# Substitutions in a nanobody directed at the Pca regulon regulatory protein

The target was the Pca regulon regulatory protein from Actinomycetes.

Target sequence: MHMADDKHDVGGAEGAPPSILAKAFVVIGAFNERDRVLTLTQISRKTGLPKSTVHRLLQRLGELDVIEEHGAGYRLGIRLLQLVSSMPVDGMREVALPHLAQLQAWSKESVHFGVLRGNEVVVLQALFAVDHERPIGEVGTRIPAHLSAMGRAMMAYLPENELTELLAGPLVGLTPRSVTDPVQIHEELKRVRVSGAAIQKDGVVLGLGNIAAPVLIKGRPMGAIAVQFDTSKQVSESMINAVKLTAHRISRDTAQMLSQGRADLFPFDD

Starting nanobody, numbered sequentially rather than by an antibody scheme: QVQLVESGGGLVQPGRSLRLSCAASGYTISNYFSAWYRQAPGKQRELVASIFNKDYIYYADSVKGRFTISRDNGKNTVYLQMNSLKPEDTAVYYCNVNSSGYWGQGTQVTVSS

Folding the sequences together gives this model.
């Protein structure tokens, strides 16, 4: 019997108050691209935390340069930029970004770069189309890999044991179009290996689709890129080919940097 | 470690309301899709509602207009407000508040006169 493998999320007295650290991250999370400066009252409303709690947290975070005062409110501090620049995944974003920019400019659609972590895709970079009505997939968004075009693009190239682990247990669905049957997922992955691209429609959000291709180094999926589109639009061969070409160029540039002894710029999965 | 605790179920008469809660610990729900499922005896588990944010919410046809999914990031909790309950809503309700397949233990909802 494997204690870790058989450990169920058994309910107990699981209602301990969130730690001060957890609350601090809730406050940090109140800020986004639309709400870059927030007053104490606005932060309290967005987080559901009492104003006194938020005030204390802002003082502590300010002492750490994570939050700073700006006008009558607060904004994220520059220390966070320094921390992000030291992340192992930063090199992959650096290589991908100019290629994503070209793809976004050409397609006029939102484009994404993501990596596989466990059974999730984590978005590391996003460039949103200016006039899209419903942009989604901000940096840090986590999506079930089996539902995601980027996830399927990477899963198609995983070793069988890693794929089996990823698909173990009940698979989550988010819409009635979500594919949660492992047999059907395996069949779709076979098609991805043949075509070089994964196409998903409606499986994460109704009305949204993605075309994705993997970034491969010696056959191993290091990440994936995608174009997001409104499913009222037809998927063109030129779009599929552009996504595949973009992924290839990122793969080529990554491989070149690795051959020059720059492996320190790229995360490797254990 | 990631844990989910569902609560708010019970026995109610048709036409009444219940509010289900799913408290998450060990991770922050704001970057994830969240969903409620239900499973009646002898039936397959079915998706009831899912949410990423207020612009991206799905409801099954059988509950649309009666149920409301929401979340409170500050409390790290997902809610399902169930109004105008019907006997066919009788089921065990499960939440999923991350994409890695973590499920709560479920909470029983029984709608009976």
């Amino acid at each position: 019997m494997h204690m870790a493998d058989d450990k169920h999320d058994v309910g107990g007295a699981e209602g301990a108050p969130p730690s001060i650290l957890a609350k601090a991250f809730v406050v940090i999370g109140a800020f986004n691209e639309r709400d870059r400066v927030l007053t104490l009252t606005q932060i309290s409303r967005k987080t559901g935390l009492p104003k006194s709690t938020v005030h204390r947290l802002l003082q502590r975070l300010g002492e750490l340069d994570v939050i700073e005062e700006h006008g009558a409110g607060y904004r994220l501090g520059i220390r966070l930029l320094q921390l992000v620049s030291s992340m192992p995944v930063d090199g992959m974003r650096e290589v991908a970004l100019p290629h994503l920019a070209q793809l976004q400019a050409w397609s006029k659609e939102s484009v994404h770069f993501g990596v596989l972590r466990g059974n999730e895709v984590v978005v590391l970079q996003a460039l949103f189309a200016v006039d899209h009505e419903r942009p989604i997939g901000e940096v840090g968004t986590r999506i079930p890999a089996h539902l995601s075009a980027m996830g399927r693009a990477m899963m198609a190239y995983l070793p069988e044991n890693e794929l089996t682990e990823l698909l173990a247990g009940p698979l989550v669905g988010l819409t009635p179009r979500s594919v949660t049957d492992p047999v059907q997922i395996h069949e779709e992955l076979k098609r991805v290996r043949v075509s070089g691209a994964a196409i998903q429609k409606d499986g994460v959000v109704l009305g949204l689709g993605n075309i994705a291709a993997p970034v491969l180094i010696k056959g191993r999926p290091m990440g994936a890129i995608a174009v997001q589109f409104d499913t009222s639009k037809q998927v063109s061969e030129s779009m599929i080919n552009a996504v595949k070409l973009t992924a290839h160029r990122i793969s080529r540039d990554t491989a070149q940097m690795l051959s020059q002894g720059r492996a320190d710029l790229f995360p490797f999965d254990d | 470690q990631v844990q989910l605790v569902e609560s708010g179920g019970g026995l109610v008469q048709p036409g009444r309301s219940l509010r289900l809660s799913c408290a998450a610990s060990g991770y922050t729900i704001s970057n994830y899709f969240s969903a409620w499922y239900r499973q009646a005896p002898g039936k397959q588990r079915e998706l009831v509602a899912s949410i990423f944010n207020k612009d991206y919410i799905y409801y099954a046809d059988s509950v649309k207009g009666r149920f409301t999914i929401s979340r409170d990031n500050g409390k790290n909790t997902v809610y399902l407000q169930m109004n105008s309950l019907k006997p066919e809503d009788t089921a065990v309700y499960y939440c999923n508040v991350n994409s890695s397949g973590y499920w709560g233990q479920g909470t029983q909802v029984t709608v009976s006169s």

All structures and changes in binding described here were computed, not measured.

## 1. Y32D, F33Y and N98S

In the binder's CDR1, Tyr32 rested against target Arg142, and Phe33 against target Ile136, Leu174, Val204 and Val205. Asn98 in CDR3 grazed target Glu120. Predicted affinity improved with the three substitutions, and this variant became the parent.

In a shifted pose, Asp32 hydrogen-bonded to the Arg142 backbone, Ser98 remained peripheral, and Tyr33 hydrogen-bonded to Glu120 while contacting target Pro144 and Leu174. Giving the Glu120 carboxylate a donor may have helped, although no substitution was tested alone.

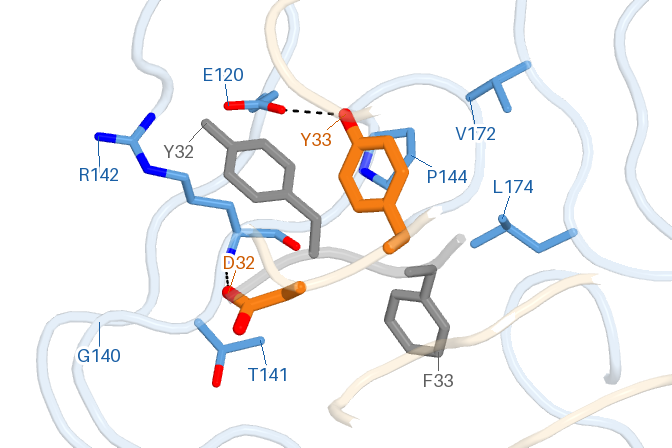
F33Y and Y32D, with old side chains in gray, new ones in orange, and target residues including Glu120, Arg142 and Leu174 in blue. These views use one predicted model apiece and draw its polar contacts as dashes; the discussion ignores those that don't recur across predictions.

## 2. S34T and Y58N

Ser34 in CDR1 brushed target Leu174, while Tyr58 in CDR2 lay against target Pro176 and Leu206. Swapping in threonine and asparagine left a weaker predicted binder, so the parent was kept.

Thr34 made no steady contact. Asn58 hydrogen-bonded to the Leu174 backbone and touched target Thr175, which probably did not compensate for removing an aromatic ring from two nonpolar neighbors.

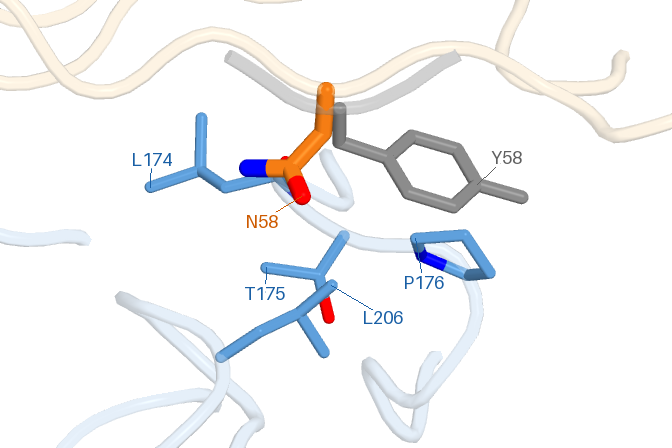
Y58N near target Leu174, Thr175, Pro176 and Leu206, with the parent superimposed on the variant's pose.

## 3. D32L, S98T and S99T

Binder Asp32 hydrogen-bonded to the backbone of target Arg142. In CDR3, Ser98 lightly touched target Glu120, and the Ser99 backbone hydrogen-bonded to it. The substitutions produced weaker modelled binding and were discarded.

Leu32 leaned on Arg142, Thr98 grazed target Val172, and Thr99 met target Glu120 and Pro144. Both hydrogen bonds had given way to simple packing, plausibly a poor exchange beside charged residues.

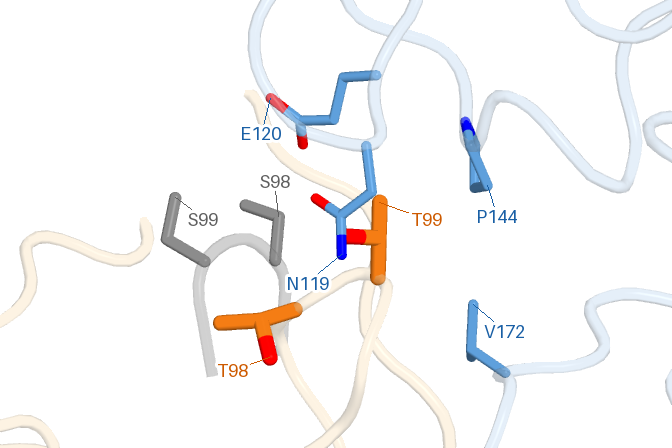
S99T and S98T near target Glu120, Pro144 and Val172, with the parent superimposed on the variant's pose.

## 4. S50K, S98A and G101E

Ser50 in CDR2 sat against target Leu174 and hydrogen-bonded to its backbone. Ser98 and Gly101 in CDR3 only skimmed target Glu120 and Pro170, respectively. Our calculations indicated that these substitutions strongly disfavored complex formation, and the parent stood.

The variant could not be placed reliably on the target. A long, charged lysine may not have fitted where serine had, but the other substitutions could also have contributed.

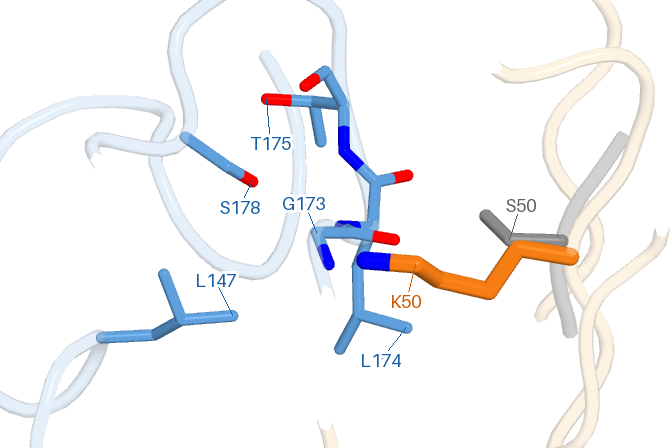
S50K near target Gly173, Leu174 and Thr175, with the variant superimposed on the parent's pose.

## 5. D32Q, Y56I and S98K

Tyr56 in CDR2 covered target Ile136 and Val205 and hydrogen-bonded to the backbone of target Arg134. Binder Asp32 bonded to target Arg142, and binder Ser98 bordered target Glu120. After the substitutions, predicted affinity roughly held, and the parent was retained.

Ile56 kept both hydrophobic contacts without the hydrogen bond, while Gln32 and Lys98 scarcely reached the target. New hydrogen bonds, from binder Ser99 to target Val172 and from binder Ser100 to target Asn119, may have offset the losses.

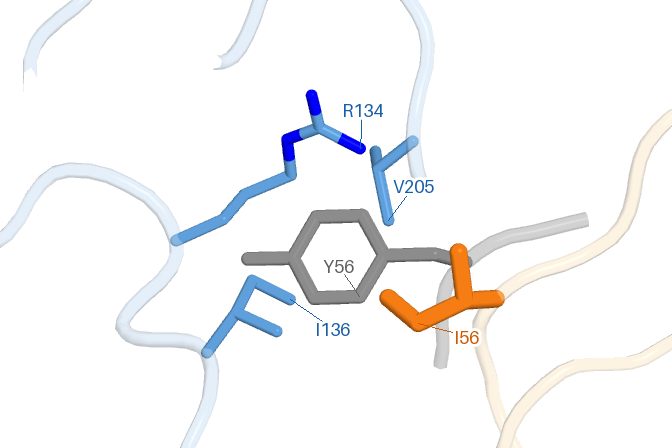
Y56I beside target Arg134, Ile136 and Val205.

## 6. Y33L, S50G and S98N

Binder Tyr33 engaged target Glu120, Pro144 and Leu174. Binder Ser50 hydrogen-bonded to the Leu174 backbone, and Ser98 lay at the interface's edge. In short, predicted binding was far worse, and the variant was dropped.

No dependable pose emerged. Leucine and glycine both lack the hydroxyl of the residues they replaced, so lost hydrogen bonds were a plausible cause, though the individual effects could not be separated.

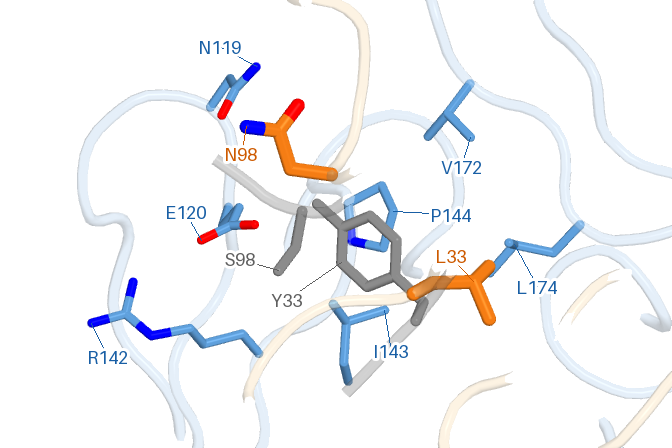
Y33L and S98N near target Glu120, Pro144 and Leu174, with the variant superimposed on the parent's pose.

## 7. D32R and S99G

Binder Asp32 hydrogen-bonded to the backbone of target Arg142, and the backbone of binder Ser99 to target Glu120. Computed affinity rose above the parent's, and both substitutions were carried forward.

The pose shifted, and Arg32 formed a salt bridge with Glu120 while lying against the like-charged Arg142. Binder Tyr33 released Glu120, binder Asn31 regained a backbone hydrogen bond with Arg142, and Gly99 merely brushed target Asn119. The salt bridge may have outweighed the repulsion, although glycine's flexibility could also have mattered.

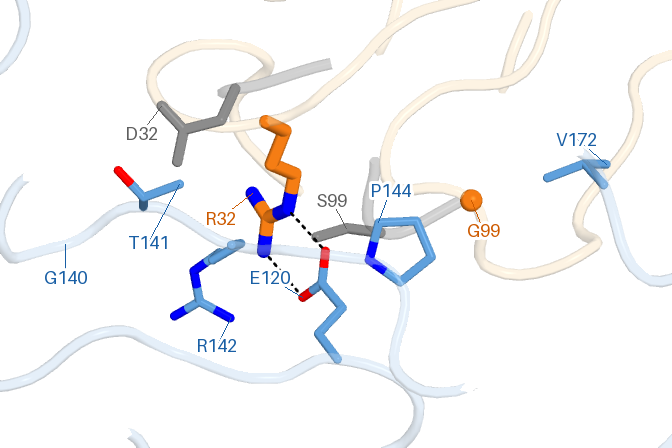
D32R and S99G with target Glu120, Arg142 and Pro144.

## 8. Y33G and Y56G

Binder Tyr33 now contacted target Ile143, Leu174 and Val204, while binder Tyr56 contacted target Arg134, Ile136 and Val205. Exchanging both for glycine left an about equally good predicted binder, and the parent stayed.

The glycines made little contact. In a shifted pose, however, binder Phe52 reached Leu174 and Val204, and binder Tyr27 hydrogen-bonded to target Glu120. Other aromatic residues thus appeared able to compensate for the missing rings.

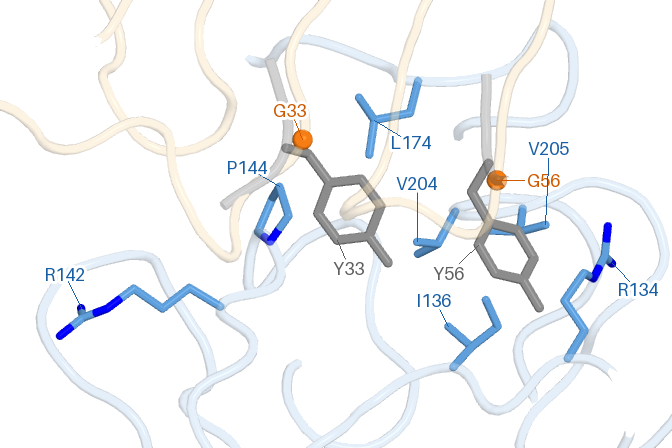
Y33G and Y56G with target Arg134, Ile136, Leu174, Val204 and Val205.

## 9. S100E and G101L

In CDR3, Ser100 and Gly101 both grazed target Asn119, and Gly101 also grazed target Pro170. The pair of substitutions produced much weaker computed binding and was not kept.

Glu100 remained marginal. Leu101 settled against target Gly169 and Pro170, but binder Asn96 and Trp103 both lost target Val172. The added bulk may have displaced the loop, and an acidic residue may have been unwelcome in the region of target Glu120.

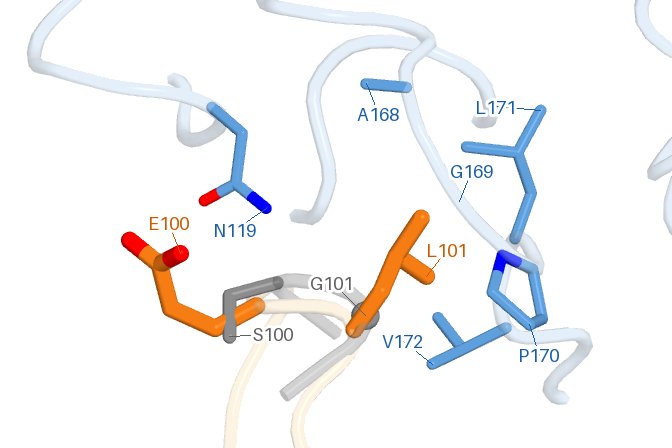
G101L and S100E with target Asn119, Gly169, Pro170 and Val172.

## 10. R32K, S50Q and D55Q

Binder Arg32 paired with target Glu120. In CDR2, Ser50 hydrogen-bonded to target Leu174, and the Asp55 backbone to target Arg134. The calculations indicated that the substitutions greatly disfavored the complex, so the parent remained.

The model gave no trustworthy arrangement of the two proteins. Because lysine preserved the positive charge, suspicion fell on the larger residue at position 50, though only by inference.

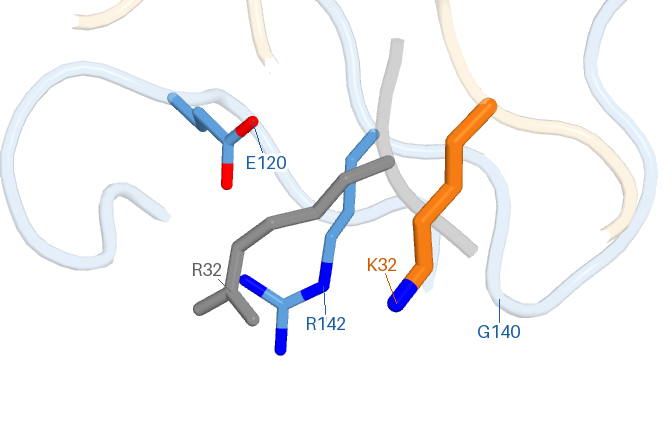
R32K with target Glu120, Gly140 and Arg142.

## 11. Y33F, D55N and G99L

Binder Tyr33 lay against target Ile143, Leu174 and Val204. Binder Asp55 engaged target Arg134, and binder Gly99 skimmed target Asn119. Expected affinity stayed about level after these substitutions, which were not adopted.

Phe33 contacted target Ile136, Leu174, Val204 and Val205, Asn55 nearly lost Arg134, and Leu99 found no steady partner. Gains elsewhere, including a hydrogen bond from binder Tyr27 to target Glu120, possibly balanced the losses.

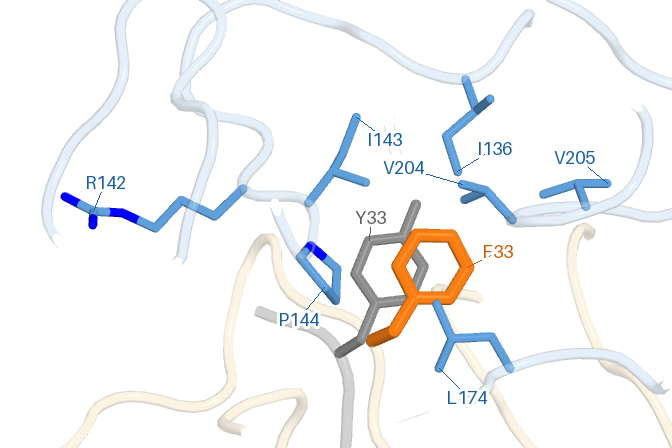
Y33F with target Ile136, Leu174, Val204 and Val205.

## 12. R32Y, Y33F and S98K

In the binder, Arg32 supplied the salt bridge to target Glu120, Tyr33 occupied the hydrophobic patch around target Leu174, and Ser98 brushed target Glu120 and Pro144. Put briefly, predicted binding was much worse, and the parent was kept.

The pose moved, and Tyr32 hydrogen-bonded to target Arg142 without replacing the salt bridge. Phe33 made the contacts tolerated in variant 11, and Lys98 hardly touched Glu120. Losing the ion pair was a likely cause, but S98K could not be excluded.

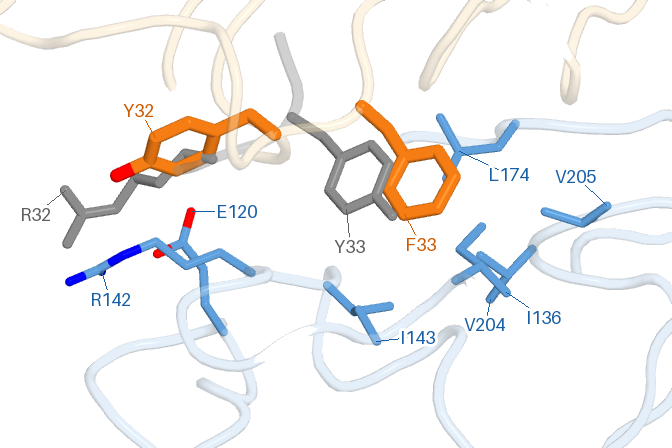
Y33F and R32Y with target Glu120, Arg142, Leu174 and Val204.

## 13. S50T and S98K

Binder Ser50 hydrogen-bonded to the backbone of target Leu174, while binder Ser98 made glancing contact with target Glu120 and Pro144. Predicted affinity declined sharply, and the variant was set aside.

Thr50 kept the hydrogen bond and Lys98 stayed peripheral, but the pose shifted. Binder Asn31, Tyr33 and Tyr37 lost their packing against target Gly140, Val204 and Val172, respectively. Threonine's extra methyl group may have crowded the site. Alternatively, Lys98, tolerated in variant 5, may have suited this parent less well.

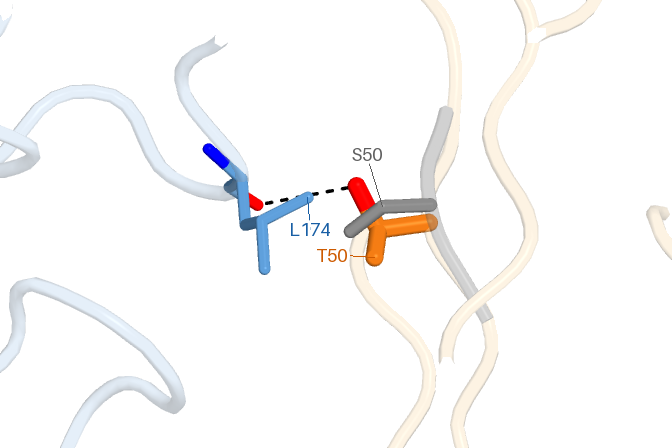
S50T beside target Leu174.

## 14. Y27L, Y33P and Y56W

Tyr27 in CDR1 had no steady target contact. Binder Tyr33 touched target Ile143, Leu174 and Val204, and binder Tyr56 touched target Arg134, Ile136 and Val205. Introducing the three substitutions gave a stronger predicted binder, which replaced the parent.

Trp56 preserved the tyrosine's contacts, including the hydrogen bond to the Arg134 backbone, and also reached target Leu208. Pro33 retained only Leu174, while binder Phe52 took over Ile143 and Val204. Leu27 had no steady partner. Broader hydrophobic coverage plausibly explained the gain, although no single substitution could be credited.

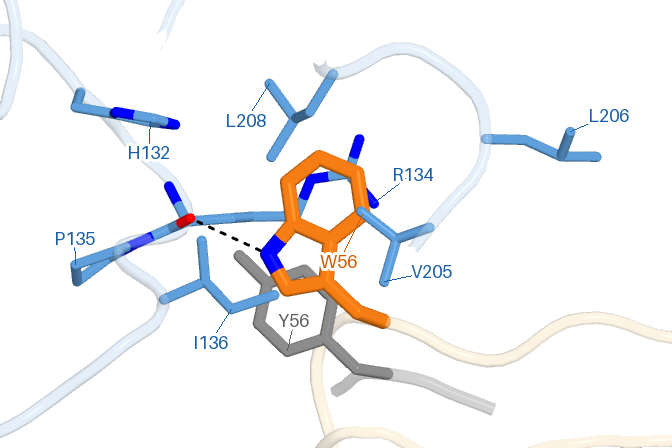
Y56W with target Arg134, Ile136, Val205 and Leu208.

## The final design and the target's preferences

Variant 14 was the best design overall, carrying Y27L, Y32R, F33P, Y56W, N98S and S99G relative to the start. Its predicted binding was far better than the starting nanobody's, and its interface was modelled with confidence.

Final sequence: QVQLVESGGGLVQPGRSLRLSCAASGLTISNRPSAWYRQAPGKQRELVASIFNKDWIYYADSVKGRFTISRDNGKNTVYLQMNSLKPEDTAVYYCNVSGSGYWGQGTQVTVSS

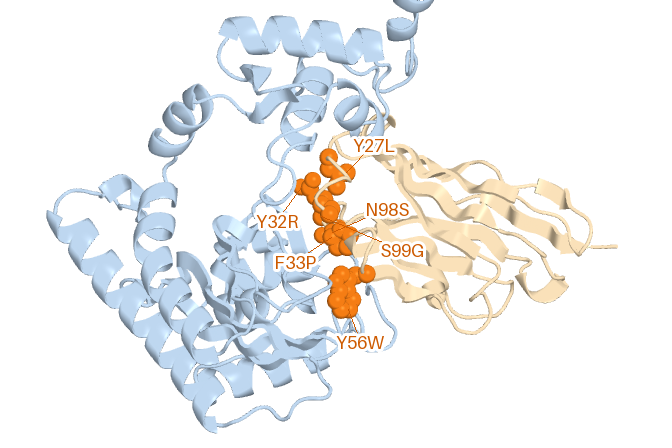
The final complex, with the target in pale blue, the binder in pale orange, and side chains differing from the start as orange spheres.

The predictions favored aromatic CDR2 residues over the target's hydrophobic surface: Phe52 on Ile136, Ile143, Val204 and Val205, Trp56 extending to Leu208, and Tyr58 on Pro176 and Leu206. They also favored polar anchors, with binder Arg32 and Ser98 engaging target Glu120, and binder Asn31, Tyr37 and Ser50 hydrogen-bonding to the target backbone.

Binder positions 33 and 56 accepted very different side chains, apparently when other contacts compensated. By contrast, every variant that replaced Ser50 was predicted to bind far worse, although each carried other substitutions. The predictions therefore favored keeping Ser50, Arg32 and Tyr58, treating lysine at position 98 with caution, and avoiding the combination of an acidic residue at 100 and a bulky one at 101.